Nanobody designs against a putative SNase-like nuclease

The target was a putative SNase-like nuclease from Planktothrix.

Target sequence: MGVFYLIKMQKLILTPNFIIDGDTFIAEYNGAATKFRARWIDAPEIQKLGKISTETDLNQWKWGELSRRYLDHLIQGKQLTVIIHETDPYNRILSDWYLGRSNLQLQLLRVGLAVAFLEPRIVYESRNLTKLDIILATRILQHQYYAIQSQKGVWSDAQFMIPSEYRKMI

Starting nanobody, numbered sequentially along the chain: QVQLQESGGGLVQAGGSLRLSCAASAATLSDYVMGWYRQAPGKERAAAAAAFSPDNTAAADSVKGRFTISRDNAKNTVYLQMNSLKPEDTAVYYCAATSVYDANPQYWGQGTQVTVSS

Here is the predicted structure of the unmutated complex.
Amino acid sequence: MGVFYLIKMQKLILTPNFIIDGDTFIAEYNGAATKFRARWIDAPEIQKLGKISTETDLNQWKWGELSRRYLDHLIQGKQLTVIIHETDPYNRILSDWYLGRSNLQLQLLRVGLAVAFLEPRIVYESRNLTKLDIILATRILQHQYYAIQSQKGVWSDAQFMIPSEYRKMI
Amino acid sequence: QVQLQESGGGLVQAGGSLRLSCAASAATLSDYVMGWYRQAPGKERAAAAAAFSPDNTAAADSVKGRFTISRDNAKNTVYLQMNSLKPEDTAVYYCAATSVYDANPQYWGQGTQVTVSS
């Protein structure tokens, strides 16, 4: 069974030490401070030190800070169930995050503090996805649709640029 | 419901200064990201300055070094100090408060006109 046993869901119990932004936290894992990245979502970018601060940067960073605060408020000091999948090129563990039975990626999407970021994962890795993965991907789109239609978070802001497009511009 | 009231706009000569004020009611500003936006004739509303947290502010490069956002928690008021004003700063200036804890995540003031004559 080559590539197909790859990733049986490995469940971890973690307490976040530090919330970097709306889609990344740091926790102790295997004796080291380790970055955990929420799978299939993209949070607005937080402020970065740089040469130029455009009007678009200020608006993006507003939502980035609000997204970070919301996540921090939800999970600081609490134990999460974290389902890990793989390590990305930036040494972050791609993972799904649960507080009790609640999926946090879905919660961030529903309040409009993250956007769905599925395309590369679904296209390139579809043969490795389980039924549960497909259910989660479907729910991600449904929760984003709810946020858009109800003008939650970033979807209330006509000036908001989704993070993947924002990153291409800078 | 947060209500925001801008004041301090007006006509000023190029090189002059103005201080805009944004008084907030019905909410404590510490729970919000506060910002000043401006809309020049024929342009989209764009961010000019923001206070992301108590210690973290930024201004757009077009006004960097000239505009400074600040707040007075005792008066529940946010300010925009505008120095070395140029004709291209002519716009309606809006105060904004943004939070994810309310049903309406963004609140706007009515706007105050700033006109810079050469």

All structures and binding effects described here were computed predictions, not measurements.

The first design carried A50I + F52S, and following these changes, predicted binding to the target was greatly reduced. In the starting binder's CDR2, Ala50 only grazed target Leu58, whereas Phe52 lay against target Gln47, Leu58, Trp61 and Lys62 and made a backbone hydrogen bond to Arg69. The variant could not be placed reliably on the target. A small, polar serine cannot cover the surface that a phenyl ring does, which may explain the loss, although this design did not separate the two changes. The starting sequence remained the reference, the best design so far.

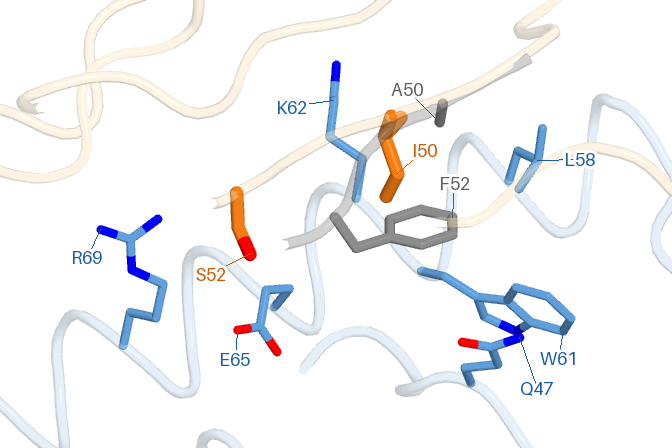
A50I + F52S near target Gln47, Leu58, Trp61 and Lys62, with old side chains in gray, new ones in orange and target residues in blue. Here and below, any dashes link polar atoms that lie close in one sampled model; some don't hold up in repeat predictions, and the text doesn't count them.

The next design made the CDR3 change P105K, and predicted binding moved sharply upward. Binder Pro105 had brushed target Gly153 and Ser156, and the lysine found no lasting partner. Elsewhere, binder Ala58 came to rest on target Trp61, binder Val100 on target Arg69, and binder Ala103 on target Trp63. Binder Tyr37 lost its hydrogen bonds to target Asn59 and Lys62, and binder Phe52 left target Leu58. Proline restricts the backbone, so its removal may have let the loop settle differently, making the benefit indirect. This design became the reference.

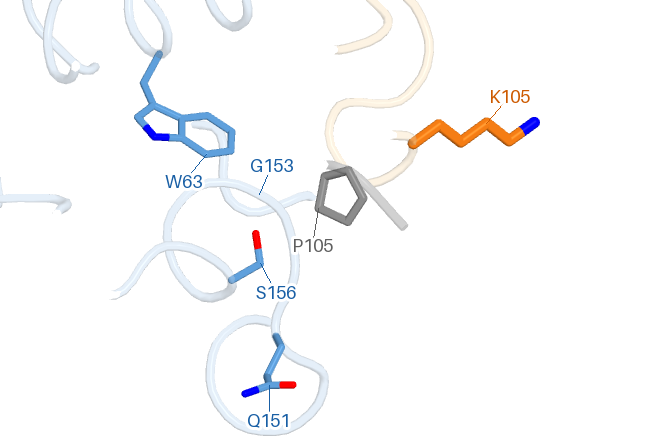
P105K with target Trp63, Gln151, Gly153 and Ser156.

When the binder acquired T98E, the complex was predicted to be much less stable. Thr98, in CDR3, had rested on target Leu66. The glutamate kept that contact and also lay against target Lys62, forming a salt bridge with it, so the contacts alone did not explain the result. One possibility is that removing water from a charged group beside a leucine cost more than the salt bridge returned. Thr98 was retained.

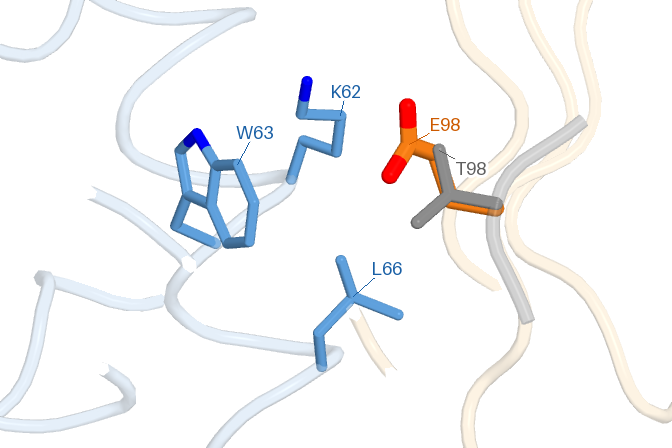
T98E with target Lys62, Trp63 and Leu66.

The A58L + V100M variant was expected to bind far less strongly than the reference. Binder Ala58 in CDR2 had sat against target Trp61, and binder Val100 in CDR3 against target Leu66 and Arg69. No dependable bound arrangement emerged for the variant. Both replacements were hydrophobic but longer, so crowding at either site was a plausible cause. Neither was kept.

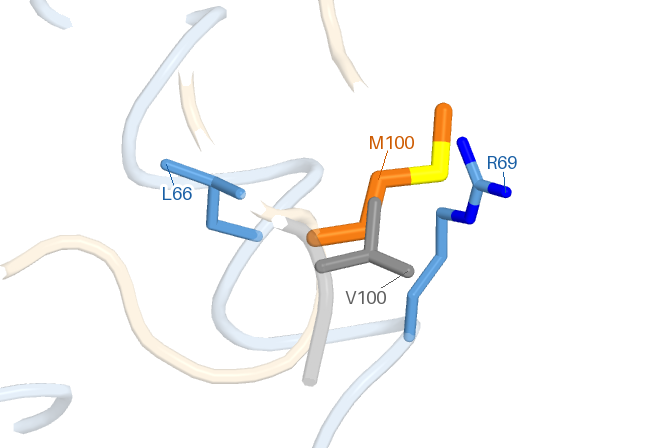
V100M with target Leu66 and Arg69, the variant overlaid on the earlier design's pose.

With N56D + V100P, computed binding came out far weaker than for the reference. Binder Asn56 in CDR2 had made only glancing contact with target Gln47, while binder Val100 had leaned on target Leu66 and Arg69. The variant's position on the target was too uncertain to read new contacts. Proline could have distorted CDR3, and aspartate added a charge at the edge of the interface, but the two effects could not be told apart. Both changes were dropped.

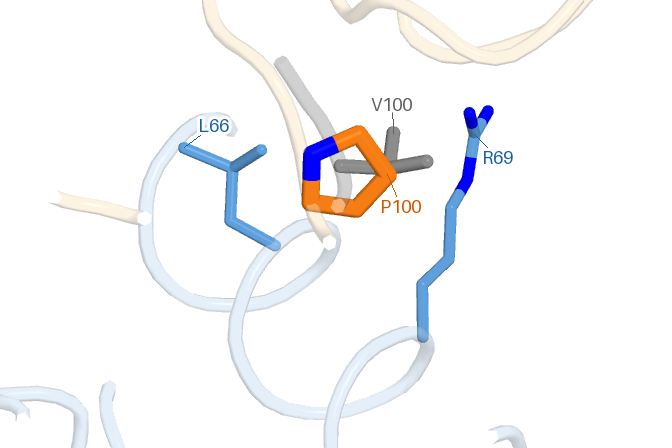
V100P with target Leu66 and Arg69.

Following F52N + V100Q, predicted binding was greatly reduced. In the reference, binder Phe52 spread across target Gln47, Trp61, Lys62 and Glu65, with a backbone hydrogen bond to Arg69, and binder Val100 covered target Leu66 and Arg69. The changes turned both nonpolar side chains into amides, and no convincing complex was obtained. Amides were probably poor partners for a surface of aromatic and aliphatic groups, including the hydrocarbon stems of lysine and arginine. The reference stood.

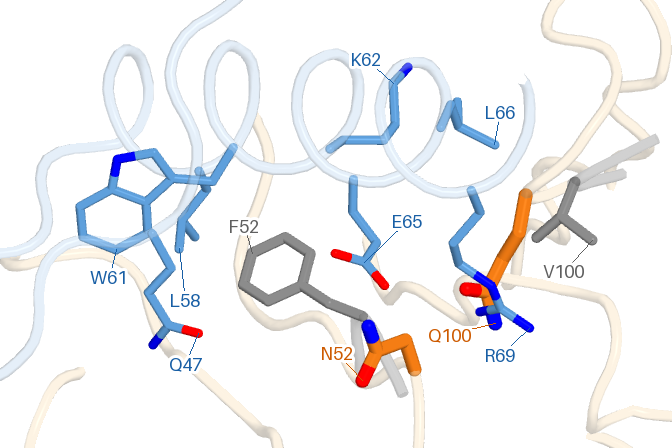
F52N + V100Q overlaid on the earlier design's pose, with target Gln47, Trp61, Lys62, Glu65, Leu66 and Arg69.

The next design made the CDR3 changes V100L + N104Q, and predicted binding moved sharply downward. Binder Val100 had rested on target Leu66 and Arg69, while binder Asn104 had lain against target Lys152 and hydrogen-bonded to the backbone of Gln151 and Gly153. The variant had no well-defined position on the target. Each change kept the chemical class but added a carbon, suggesting that exact length or shape mattered at one or both sites. Neither was adopted.

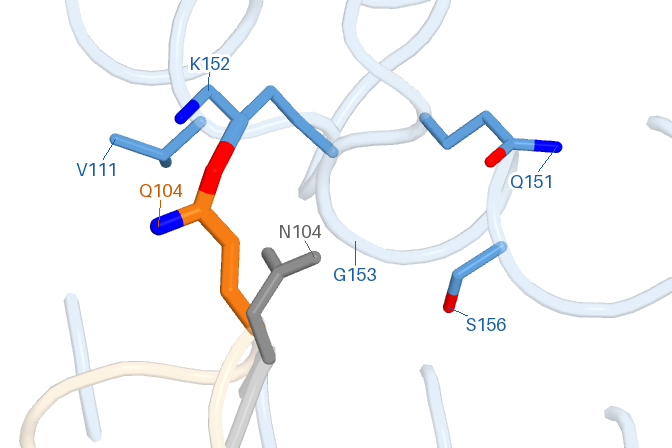
N104Q with target Gln151, Lys152, Gly153 and Ser156.

When the binder acquired A103G in CDR3, the modelled complex was less stable. The methyl group of binder Ala103 had rested against target Trp63, which the glycine hardly reached. As this was the only change, it suggested that even a small nonpolar contact with the tryptophan was useful, though glycine's extra flexibility could also have contributed. Ala103 stayed.

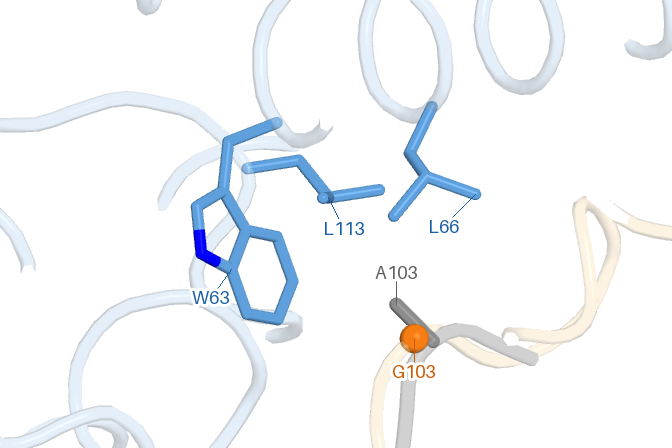
A103G with target Trp63, Leu66 and Leu113.

The V33T + V100M variant was expected to bind far less strongly. Binder Val33 in CDR1 had fitted against target Lys62 and Leu66, and the similarly shaped but more polar threonine only skimmed them. Binder Met100 still met target Arg69 but lacked the valine's contact with Leu66. The backbone hydrogen bond from binder Phe52 to target Arg69 also disappeared. The looser hold on Leu66 may have been part of the penalty, and neither change was carried forward.

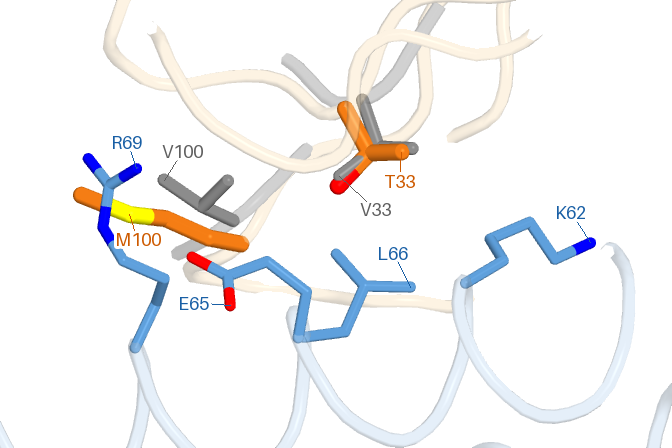
V33T + V100M with target Lys62, Glu65, Leu66 and Arg69.

With V33T + A59Q, computed binding came out weaker than for the reference. Here binder Thr33 kept the valine's contact with target Leu66 but not that with Lys62. In CDR2, binder Gln59 only grazed target Ser53 and Leu58, as the alanine had. A hydroxyl in place of a methyl at position 33 may again have fitted poorly, while the milder loss hinted that Met100 had added to the previous penalty. The reference was unchanged.

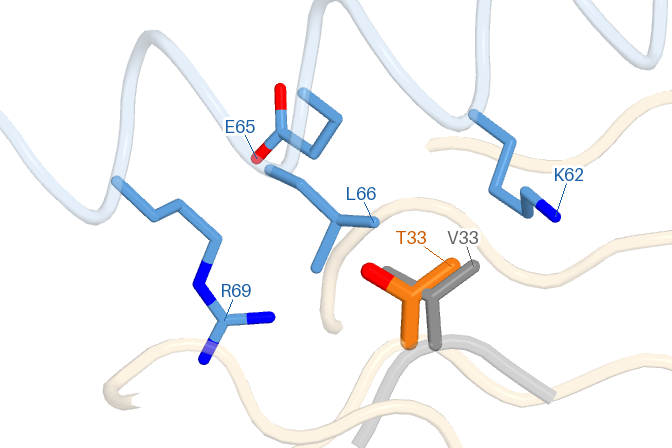
V33T with target Lys62, Glu65, Leu66 and Arg69.

Following A58G + Y101L, predicted binding was enhanced. Binder Gly58 gave up the alanine's contact with target Trp61 and only brushed Gln47 and Leu58. In CDR3, binder Leu101 lay against target His73, as the tyrosine had. In the binder's framework, Lys64 gained a hydrogen bond to the backbone of target Lys51, while Asp61 stopped packing against target Ser53. Glycine may have let the neighboring framework shift, or leucine may have suited the histidine better, but the contacts did not settle which. This design became the reference.

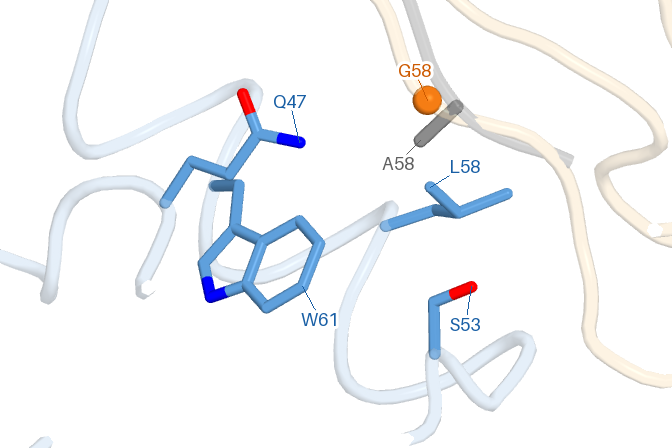
A58G with target Gln47, Ser53, Leu58 and Trp61.

The next design made the CDR3 changes L101F + N104D, and predicted binding moved downward. Binder Phe101 kept the leucine's contact with target His73. Binder Asp104 stayed against target Lys152 and added a salt bridge to it, but of the asparagine's hydrogen bonds to the target backbone, it kept the one to Gly153 and lost the one to Gln151. Binder Val33, Arg45 and Ala60 gained contacts with target Lys62, Gln159 and Glu55, respectively, so the contacts gave no simple explanation. Aspartate lacks the amide group that donates hydrogen bonds, which may have mattered more than the new charge pair, though phenylalanine could also have been responsible. Both changes were dropped.

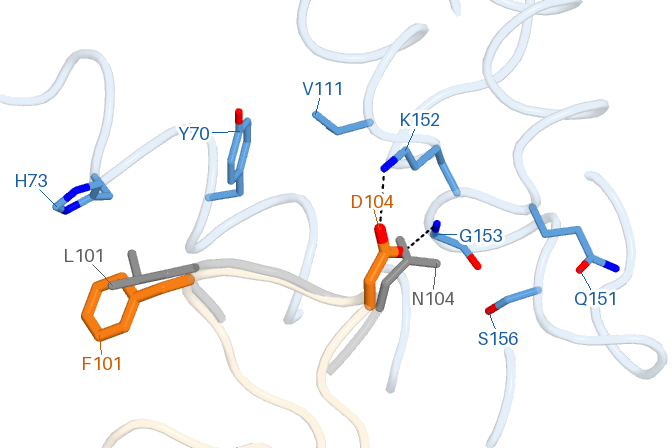
L101F + N104D with target His73, Gln151, Lys152 and Gly153.

When the binder acquired A50I + A59L in CDR2, the modelled complex was more stable. Binder Ala50 had lacked a consistent partner, whereas the larger isoleucine reached target Leu58. Binder Leu59 lost the alanine's backbone hydrogen bond to target Ser53 and only skimmed Ser53 and Leu58. Meanwhile, binder Lys64 gained a hydrogen bond to target Ser53, and binder Val33 lost contact with target Glu65. The new hydrophobic pairing was a plausible source of the gain, although it was not tested alone. It also suggested that F52S had been the damaging change in the first design, albeit in a different background. This design became the reference.

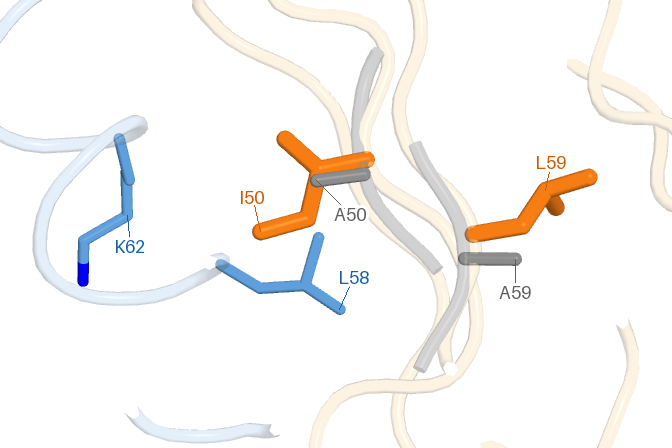
A50I + A59L with target Leu58 and Lys62.

The V100R variant was expected to bind far less strongly. Binder Val100 had sat against target Arg69, and with arginine in its place no reliable complex emerged. Repulsion between two positive charges could have contributed. However, designs with methionine, proline, glutamine or leucine here had also fared badly, always alongside another change, so a need for valine's compact, branched shape was the broader inference. Val100 was retained.

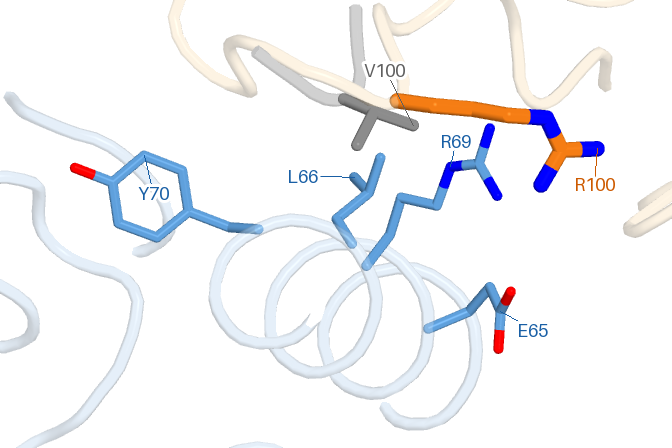
V100R with target Glu65, Leu66, Arg69 and Tyr70.

With T98V + L101P, computed binding came out weaker than for the reference. Binder Val98 rested on target Leu66 just as the threonine had, but binder Pro101 lost the leucine's contact with target His73 and only grazed Tyr70. Binder Ala103 also left target Trp63, while binder Gln106 gained a hydrogen bond to target Ser156. Proline may have reshaped CDR3 and drawn it away from the two rings, though a cost from Val98 was not excluded. Neither change was kept.

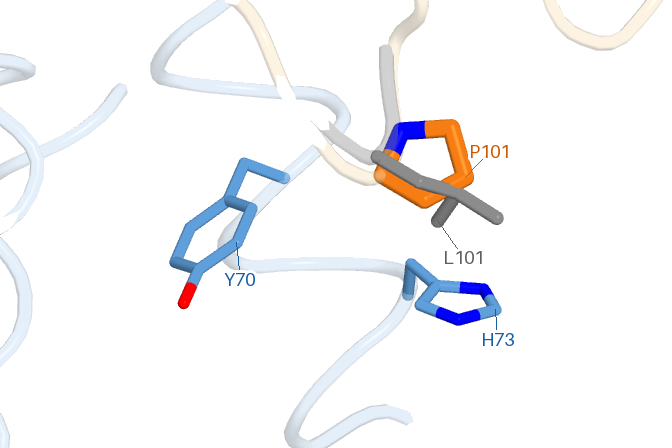
L101P with target Tyr70 and His73.

Following L59I, predicted binding was essentially unaltered. Binder Leu59 had made only light contact with target Ser53 and Leu58, and the isoleucine made a backbone hydrogen bond to Ser53. Neither side chain was firmly engaged, which probably explained why the two isomers were interchangeable. Leu59 stayed.

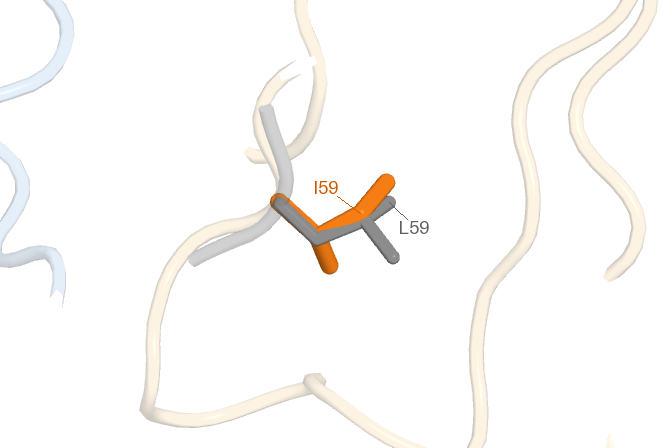
L59I, with no target residue near enough to be drawn.

The best design overall carried A50I + A58G + A59L + Y101L + P105K. It was predicted to bind far better than the starting nanobody, and its interface was modelled with confidence.

Final sequence: QVQLQESGGGLVQAGGSLRLSCAASAATLSDYVMGWYRQAPGKERAAAAIAFSPDNTGLADSVKGRFTISRDNAKNTVYLQMNSLKPEDTAVYYCAATSVLDANKQYWGQGTQVTVSS

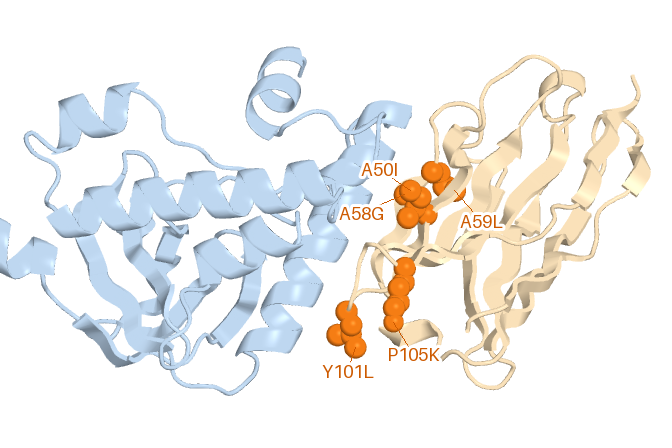
The whole final complex, with the target in pale blue, the binder in pale orange and the side chains that differ from the start as orange spheres.

Taken together, the predictions favored closely fitting, mostly nonpolar side chains along the target's helical surface from Leu58 to His73. These were an aromatic ring at binder position 52 over target Gln47, Trp61, Lys62 and Glu65, and compact valines at binder positions 33 and 100 against target Leu66 and Arg69, respectively. Binder Thr98 offered an uncharged partner for target Leu66, and binder Ala103 a methyl group for target Trp63. Binder Ile50 on target Leu58 and binder Leu101 on target His73 were favored too, each as part of a pair of changes. Hydrogen bonds held the flanks, from the amide of binder Asn104 to the backbone of target Gln151 and Gly153, and from binder Asp61 and Lys64 to the target loop around Ser53. Lysine was strongly preferred to proline at binder position 105 despite having no steady partner, and position 59 accepted either leucine or isoleucine.

The predictions disfavored glutamate at binder position 98, arginine at 100 and glycine at 103. They also went against every design with a small polar residue at 52, threonine at 33, proline at 101 or any other replacement tried for Val100 or Asn104, although those changes came only in pairs. Neither design that added a salt bridge improved predicted binding.